# Fitting a nanobody to a Leptospiraceae Nudix protein

How can a binder grip a surface that mixes greasy side chains with acidic ones? The site on this Nudix hydrolase domain-containing protein from Leptospiraceae spans helix, strand and loop, and a nanobody must cover its hydrophobic groups without leaving polar groups short of partners.

Target sequence: MSKHGFFQITQKLFLRDGDSLLVLRDQKSGHGDLPGGRMNEDEFFDDWTQSIFREINEELGEDINIEVNPIPIFVHKHRVNDGNFPCIIIAYNAKLIDGNVKLSDEHDYMEWVDIKKFDPKNLFSEYMLDAVQLYLNQYA

Starting nanobody: QVQLVESGGGLVQAGGSLRLSCAASGSSLIGSLVGWYRQAPGKQRELVAAIAGDGIITYADSVKGRFTLSRDNAKNTVYLQMNSLKPEDTAVYYCNVKQIREYWGQGTQVTVSS

Predicted starting complex, target first:
Amino acid sequence: MSKHGFFQITQKLFLRDGDSLLVLRDQKSGHGDLPGGRMNEDEFFDDWTQSIFREINEELGEDINIEVNPIPIFVHKHRVNDGNFPCIIIAYNAKLIDGNVKLSDEHDYMEWVDIKKFDPKNLFSEYMLDAVQLYLNQYA
Amino acid sequence: QVQLVESGGGLVQAGGSLRLSCAASGSSLIGSLVGWYRQAPGKQRELVAAIAGDGIITYADSVKGRFTLSRDNAKNTVYLQMNSLKPEDTAVYYCNVKQIREYWGQGTQVTVSS
């Protein structure tokens, strides 16, 4: 039996338009969320920016035009599958160039929040809250 | 509106060199899959060279060692340096950028005479 752990990877974007940050709400859980999502098994040995763009297409649609810095800004612990499975958040900076968000059914809410005024406890919880707070401490 | 403008094509003798440029506007090349394809008359469009969002560069076997792909992020431009050109390299060369959507330039003709 393997002595090494098994972990999922979720890639999350801190997507900015100037001083504004895009935040979402997961429809099923009601918890705050960021654009991005879990990497599929067949994506690990390919270009990791393509898995990011796949998730963005799925969640925000084809008509948003963004720049994603392929160098992560940090990693953070996380739990998925109702807290039953360990996951790693890999966080990236992104910028809105232009275009429009078209939310999928996975999210029922979006907002562009002012990073200098936003209190993440109002939307985020658990490890995602910790990750967003880490970001705001560094970039707000 | 995303636009890709190719330049640098033309007529050259075998053994010569050309440098193709593709300037992007309306979108960023950073983090994108960017590259060049070519299509000769009567053939399918084929990959020549691409640079992935993570920076890994892939070349077609037929051009490896002769062509060099590079990117200037400050100018939002990708280049294809083509050395030791052969008549078999004659084609229309297309710039391609892929992120959420895929974009193509209109193409630039490269003709290599013997």

Numbering runs sequentially along each chain rather than by an antibody scheme. All structures, and every gain, loss or tie, are computed rather than measured. Each trial is compared with the working design, the best so far.

## G31A

What does G31A do in CDR1?

Prediction: It binds worse. The backbone keeps its hydrogen bond to target Thr49, and the new methyl meets target Val68 and Pro70. Extra contact brings no benefit, perhaps because space is tight.

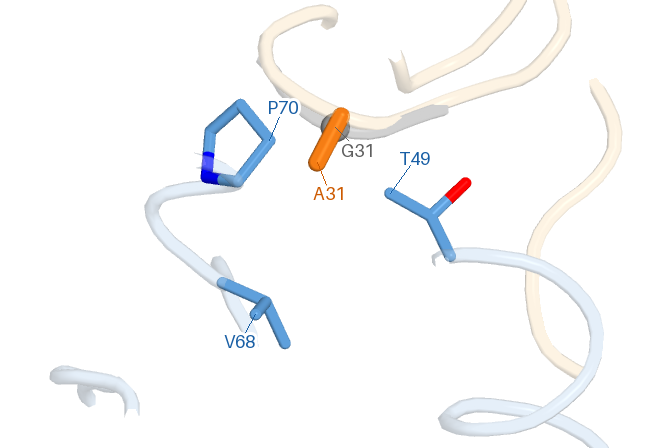
G31A near target Thr49, Val68 and Pro70; in close-ups, old side chains are gray, new ones orange and target residues blue. Each close-up shows one of several predicted models, with close polar atoms joined by dashes; the text follows the consensus of the predictions, so the two can differ.

## S27N

How does S27N, also in CDR1, fare?

Prediction: Binding is about the same, so serine stays. Its hydrogen bond to target Asn65 is absent with asparagine, which only grazes Ile66 and Ile97. Binder Gly26 also releases Asn65, while binder Gln99 gains a possibly compensating bond to Ile66's backbone.

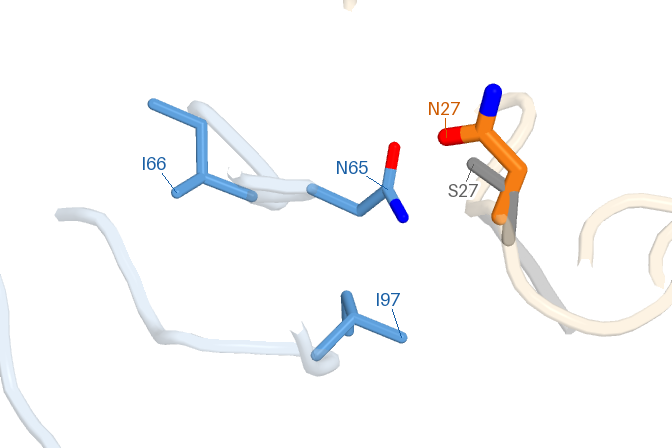
S27N near target Asn65, Ile66 and Ile97.

## G53L/R101G

What follows from G53L/R101G, in CDR2 and CDR3?

Prediction: The pair binds far worse, with no reliable pose. Binder Gly53 had a backbone bond to target Asp47, and Arg101 had salt bridges to target Glu62 and Asp63. Crowding or lost charge could be responsible.

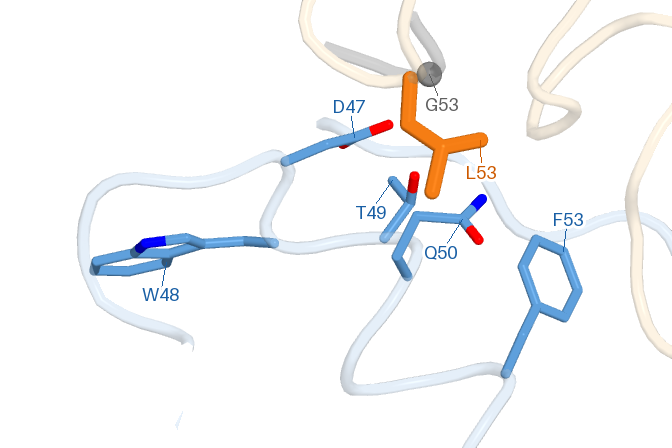
G53L laid onto the working design's pose, near target Asp47 and Thr49.

## S27L/R101Y

What about S27L/R101Y?

Prediction: This variant binds far worse, and its placement is uncertain. Leucine cannot reproduce serine's hydrogen bond to target Asn65, nor can tyrosine supply arginine's charge.

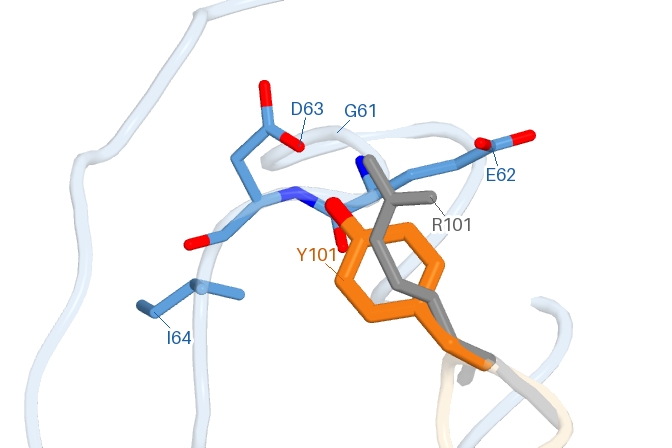
R101Y laid onto the working design's pose, near target Glu62 and Asp63.

## S27I/R101Y

Where does S27I/R101Y lead?

Prediction: It too binds far worse, without a dependable pose. All three variants lacking binder Arg101 suffer, suggesting that the target's acidic loop favors a cation, though none isolates that substitution.

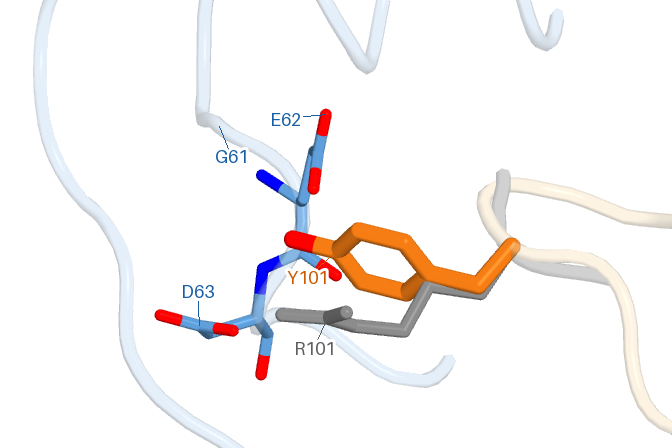
R101Y overlaid on the working design's pose, beside target Gly61, Glu62 and Asp63.

## S27Q/K98R

How does S27Q/K98R compare?

Prediction: Binding is far worse, and no trustworthy complex emerges. Glutamine lengthens the side chain facing target Asn65, and arginine replaces a CDR3 lysine that only brushed target Gln50. Those contacts hardly explain so large a loss.

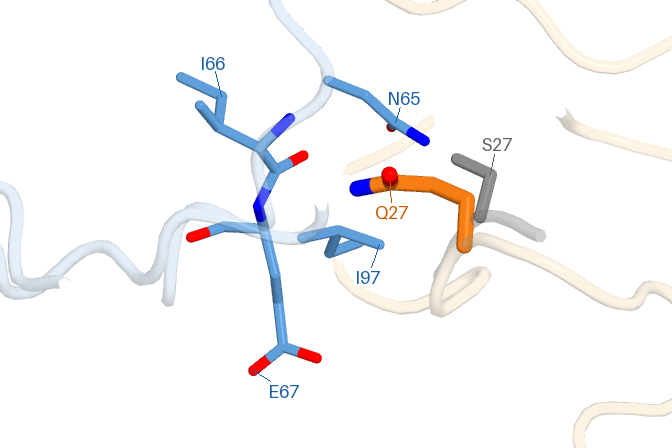
S27Q laid onto the working design's pose, near target Asn65 and Ile66.

## G53S/Q99M

What is the effect of G53S/Q99M?

Prediction: The pair binds better and becomes the working design. Binder Ser53 keeps the backbone bond to target Asp47, adds hydrogen bonds to Asp47 and Thr49, and rests against Thr49 and Pro70. Met99 covers target Phe53 as glutamine did, but with a more hydrophobic side chain. Binder Ile100 gains contact with target Ile66 and a backbone bond to Asn57, while Gly26 and Ser27 lose their bonds to target Asn65. Either substitution could drive the gain.

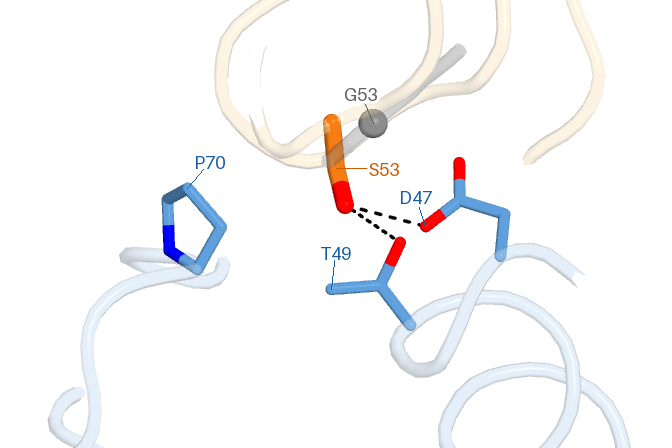
G53S near target Asp47, Thr49 and Pro70.

## L33I/A52G

What comes of L33I/A52G, in CDR1 and CDR2?

Prediction: Binding is essentially unchanged, and neither is kept. Ile33 retains leucine's contact with target Gln50 and reaches Asp47, which Gly52 touches less than alanine did. Binder Asp54 now sits near the like-charged Asp47. These shifts may cancel.

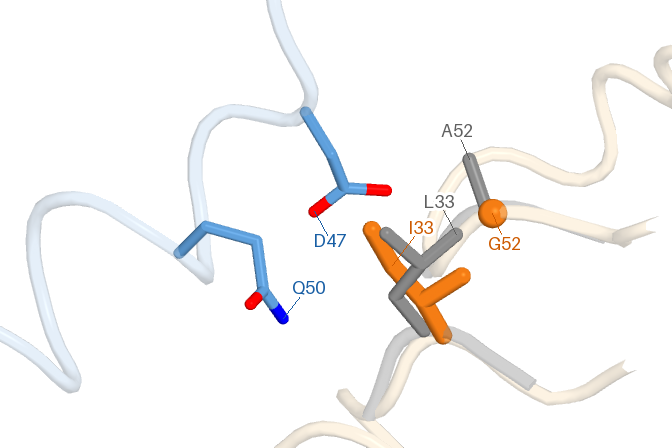
L33I/A52G near target Asp47 and Gln50.

## I30V/G31S

How does CDR1 respond to I30V/G31S?

Prediction: The nanobody binds far worse, with its position unresolved. Valine shortens a side chain that lay against target Glu67. Serine adds bulk where alanine was already unfavorable, making position 31 a plausible cause.

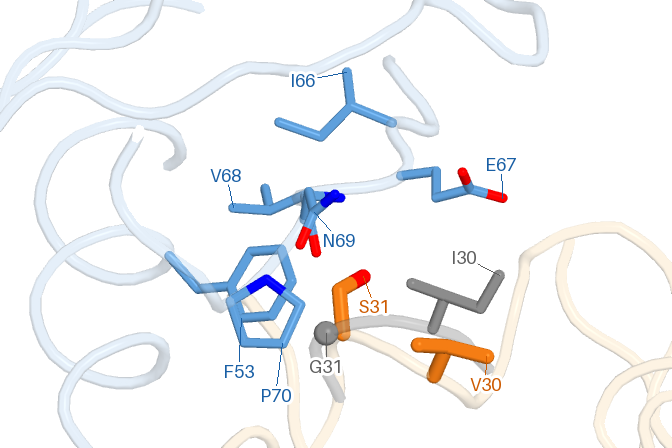
I30V/G31S laid onto the working design's pose, near target Glu67, Val68 and Pro70.

## I30Y/S53Y

What happens with I30Y/S53Y?

Prediction: It binds far worse, yielding no convincing pose. One ring replaces isoleucine beside target Glu67. The other may be too large for serine's niche among target Asp47, Thr49 and Pro70.

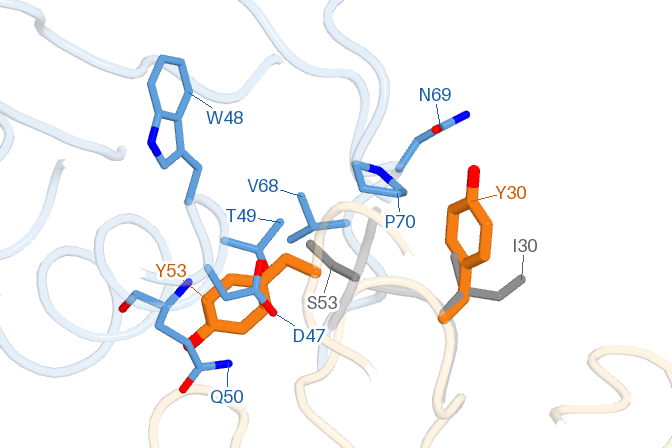
I30Y/S53Y laid onto the working design's pose, near target Asp47, Thr49 and Pro70.

## S27N/A52G

What does S27N/A52G do at this stage?

Prediction: The combination binds better and is carried forward. Where Ser27 simply rested on target Asn65, Asn27 also hydrogen-bonds to it and to Ile66's backbone, and binder Gly26 regains its Asn65 bond. Gly52 gives up most contact with target Asp47, binder Asp54 nears that acid, and Arg101 loses its salt bridge to target Glu62. Both substitutions appeared in earlier neutral trials, so context seems to matter.

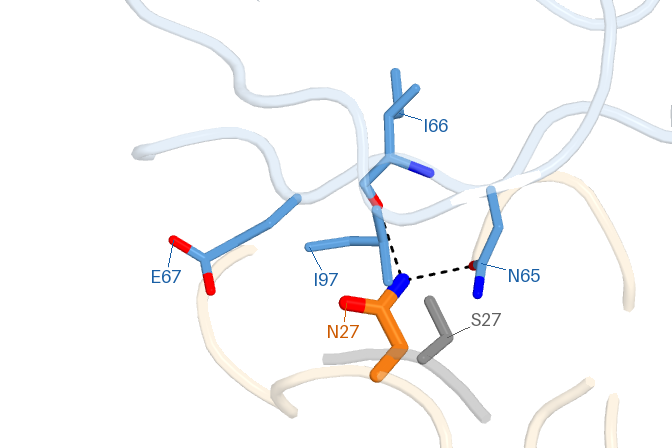
S27N near target Asn65, Ile66 and Glu67.

## I30W/L33R

How does I30W/L33R turn out?

Prediction: It binds worse. Trp30 lies against target Asn69 and Pro70, whereas isoleucine had met Glu67. Arg33 retains contact with target Gln50 and adds a salt bridge to Asp46. The new contacts do not explain the decline.

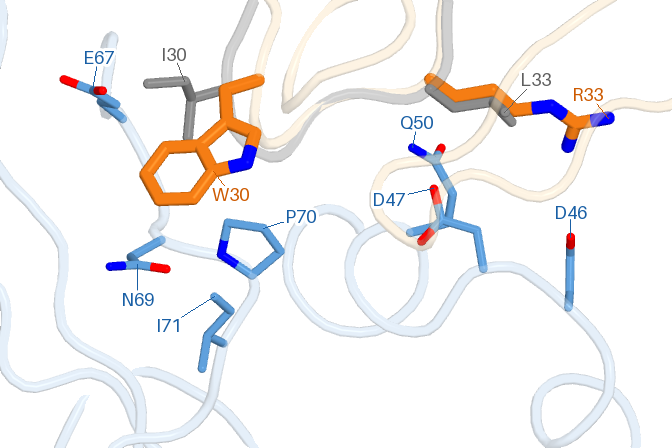
I30W/L33R near target Asp46, Gln50, Asn69 and Pro70.

## M99R/I100T

What does M99R/I100T do in CDR3?

Prediction: Binding becomes far worse. Arg99 still meets target Phe53, and adds contact with Glu67 and a bond to Ile66's backbone. Thr100 bonds to target Ile64's backbone but no longer packs against Asn57 or Glu62. Binder Gly26 and Asn27 also lose contacts. Polar groups probably suit this hydrophobic patch poorly.

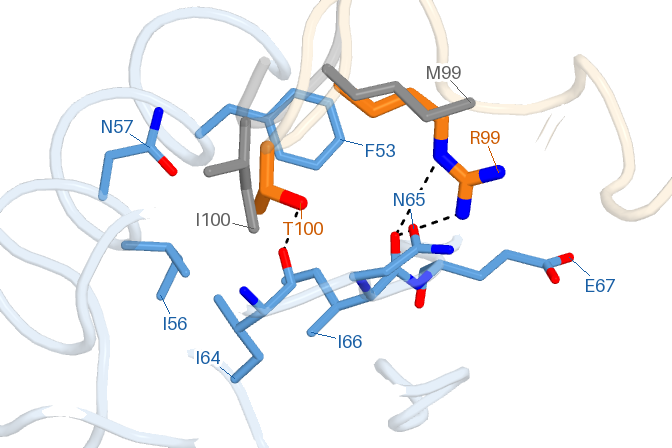
M99R/I100T near target Phe53, Ile56, Ile64 and Ile66.

## I100V

And I100V by itself?

Prediction: Valine binds better and joins the working design. Like isoleucine, it nestles among target Phe53, Ile56, Asn57, Glu62, Ile64 and Ile66, keeping the backbone bond to Asn57. Binder Ser28 loses a hydrogen bond to target Glu67. The contacts leave the gain unexplained, though the smaller side chain may fit more easily.

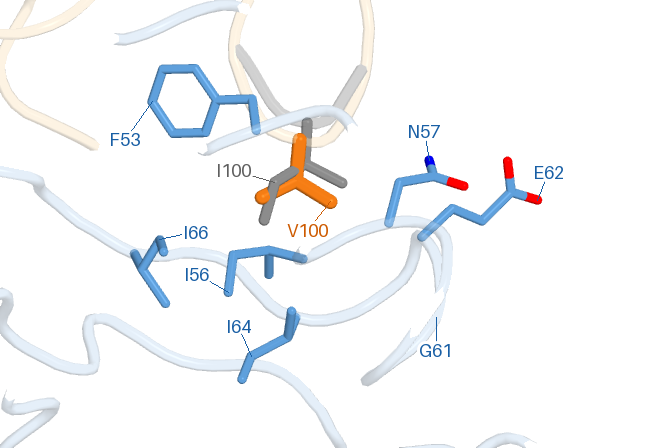
I100V near target Phe53, Ile56, Ile64 and Ile66.

## S53G/V100N

What results from S53G/V100N?

Prediction: This pair binds far worse. Gly53 retains only the backbone bond to target Asp47. Asn100 bonds to the backbones of target Gly61, Glu62 and Ile64 but abandons Phe53, Ile56 and Ile66. Its hydrogen bonds apparently cannot make up for the lost hydrophobic packing and serine contacts.

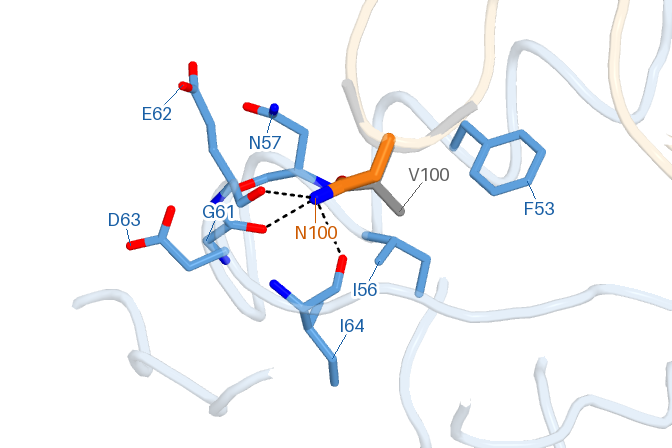
V100N near target Phe53, Gly61, Glu62 and Ile64.

## I30L/S53M

How does I30L/S53M perform?

Prediction: It binds far worse, and the complex is poorly defined. Binder Ile30 was only skimming the target, whereas Ser53 bonded to target Asp47 and Thr49. Methionine is the likelier cause, since every variant with a bulky residue there suffers, although always alongside another substitution.

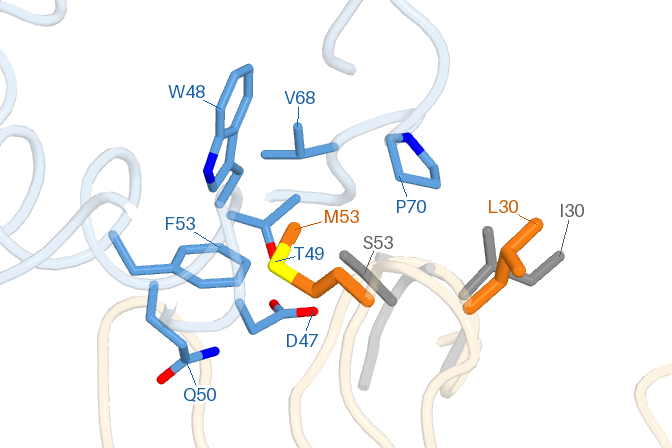
I30L/S53M laid onto the working design's pose, near target Asp47, Thr49 and Pro70.

## G26A/G31A

What does G26A/G31A change?

Prediction: The nanobody binds far worse. Both backbone bonds disappear, from position 26 to target Asn65 and from 31 to target Thr49. Binder Arg101 also loses its salt bridge to target Asp63. The glycines may allow a close approach or loop shape that alanine hinders.

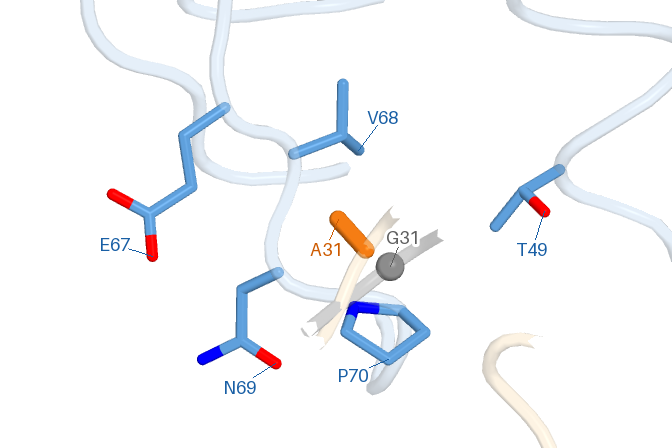
G31A near target Thr49, Val68 and Pro70.

## G31S/S32Y

What is the result of G31S/S32Y?

Prediction: Binding is far worse, with no credible pose. Serine replaces the glycine bonded to target Thr49, and tyrosine enlarges a residue that lightly touched target Gln50 and Phe53. Either could crowd the interface.

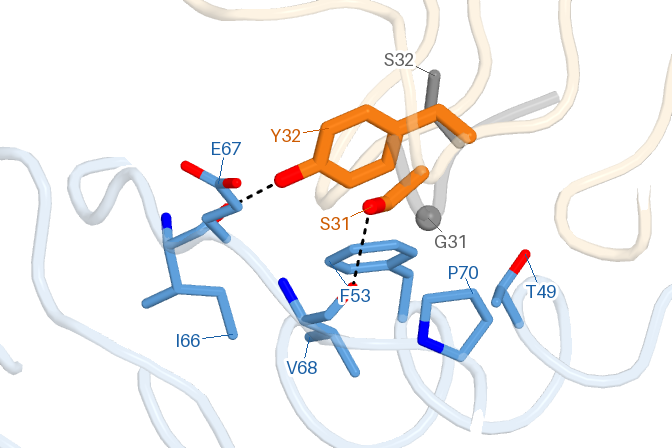
G31S/S32Y laid onto the working design's pose, near target Thr49, Phe53 and Val68.

## What does this target want from a binder?

The best design carries S27N/A52G/G53S/Q99M/I100V. It is predicted to bind far better than the starting nanobody, with a confidently modelled interface.

Final nanobody: QVQLVESGGGLVQAGGSLRLSCAASGNSLIGSLVGWYRQAPGKQRELVAAIGSDGIITYADSVKGRFTLSRDNAKNTVYLQMNSLKPEDTAVYYCNVKMVREYWGQGTQVTVSS

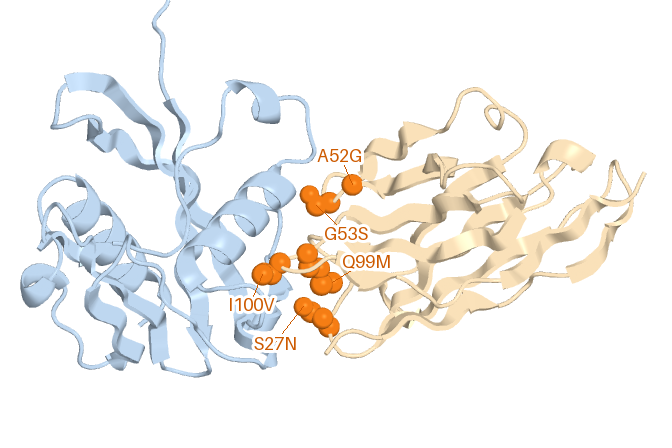
The final complex, with the target pale blue, the binder pale orange and side chains that differ from the start as orange spheres.

In CDR3, the predictions favor a compact hydrophobic residue at 100, with valine preferred to isoleucine in the patch formed by target Phe53, Ile56, Ile64 and Ile66. Beside it, the preferred design has Met99 against target Phe53 and the positive Arg101 paired with target Asp63.

The other loops appear to need small or hydrogen-bonding residues. Binder Ser53 engages target Asp47 and Thr49, Asn27 engages target Asn65 and Ile66, and the glycines at 26 and 31 bring the backbone within bonding reach.

The predictions argue against any side chain at 31, bulk at 53, polar residues at 100 and removal of the charge at 101, although most of this evidence comes from paired substitutions. Extra hydrogen bonds or salt bridges do not by themselves ensure better predicted binding.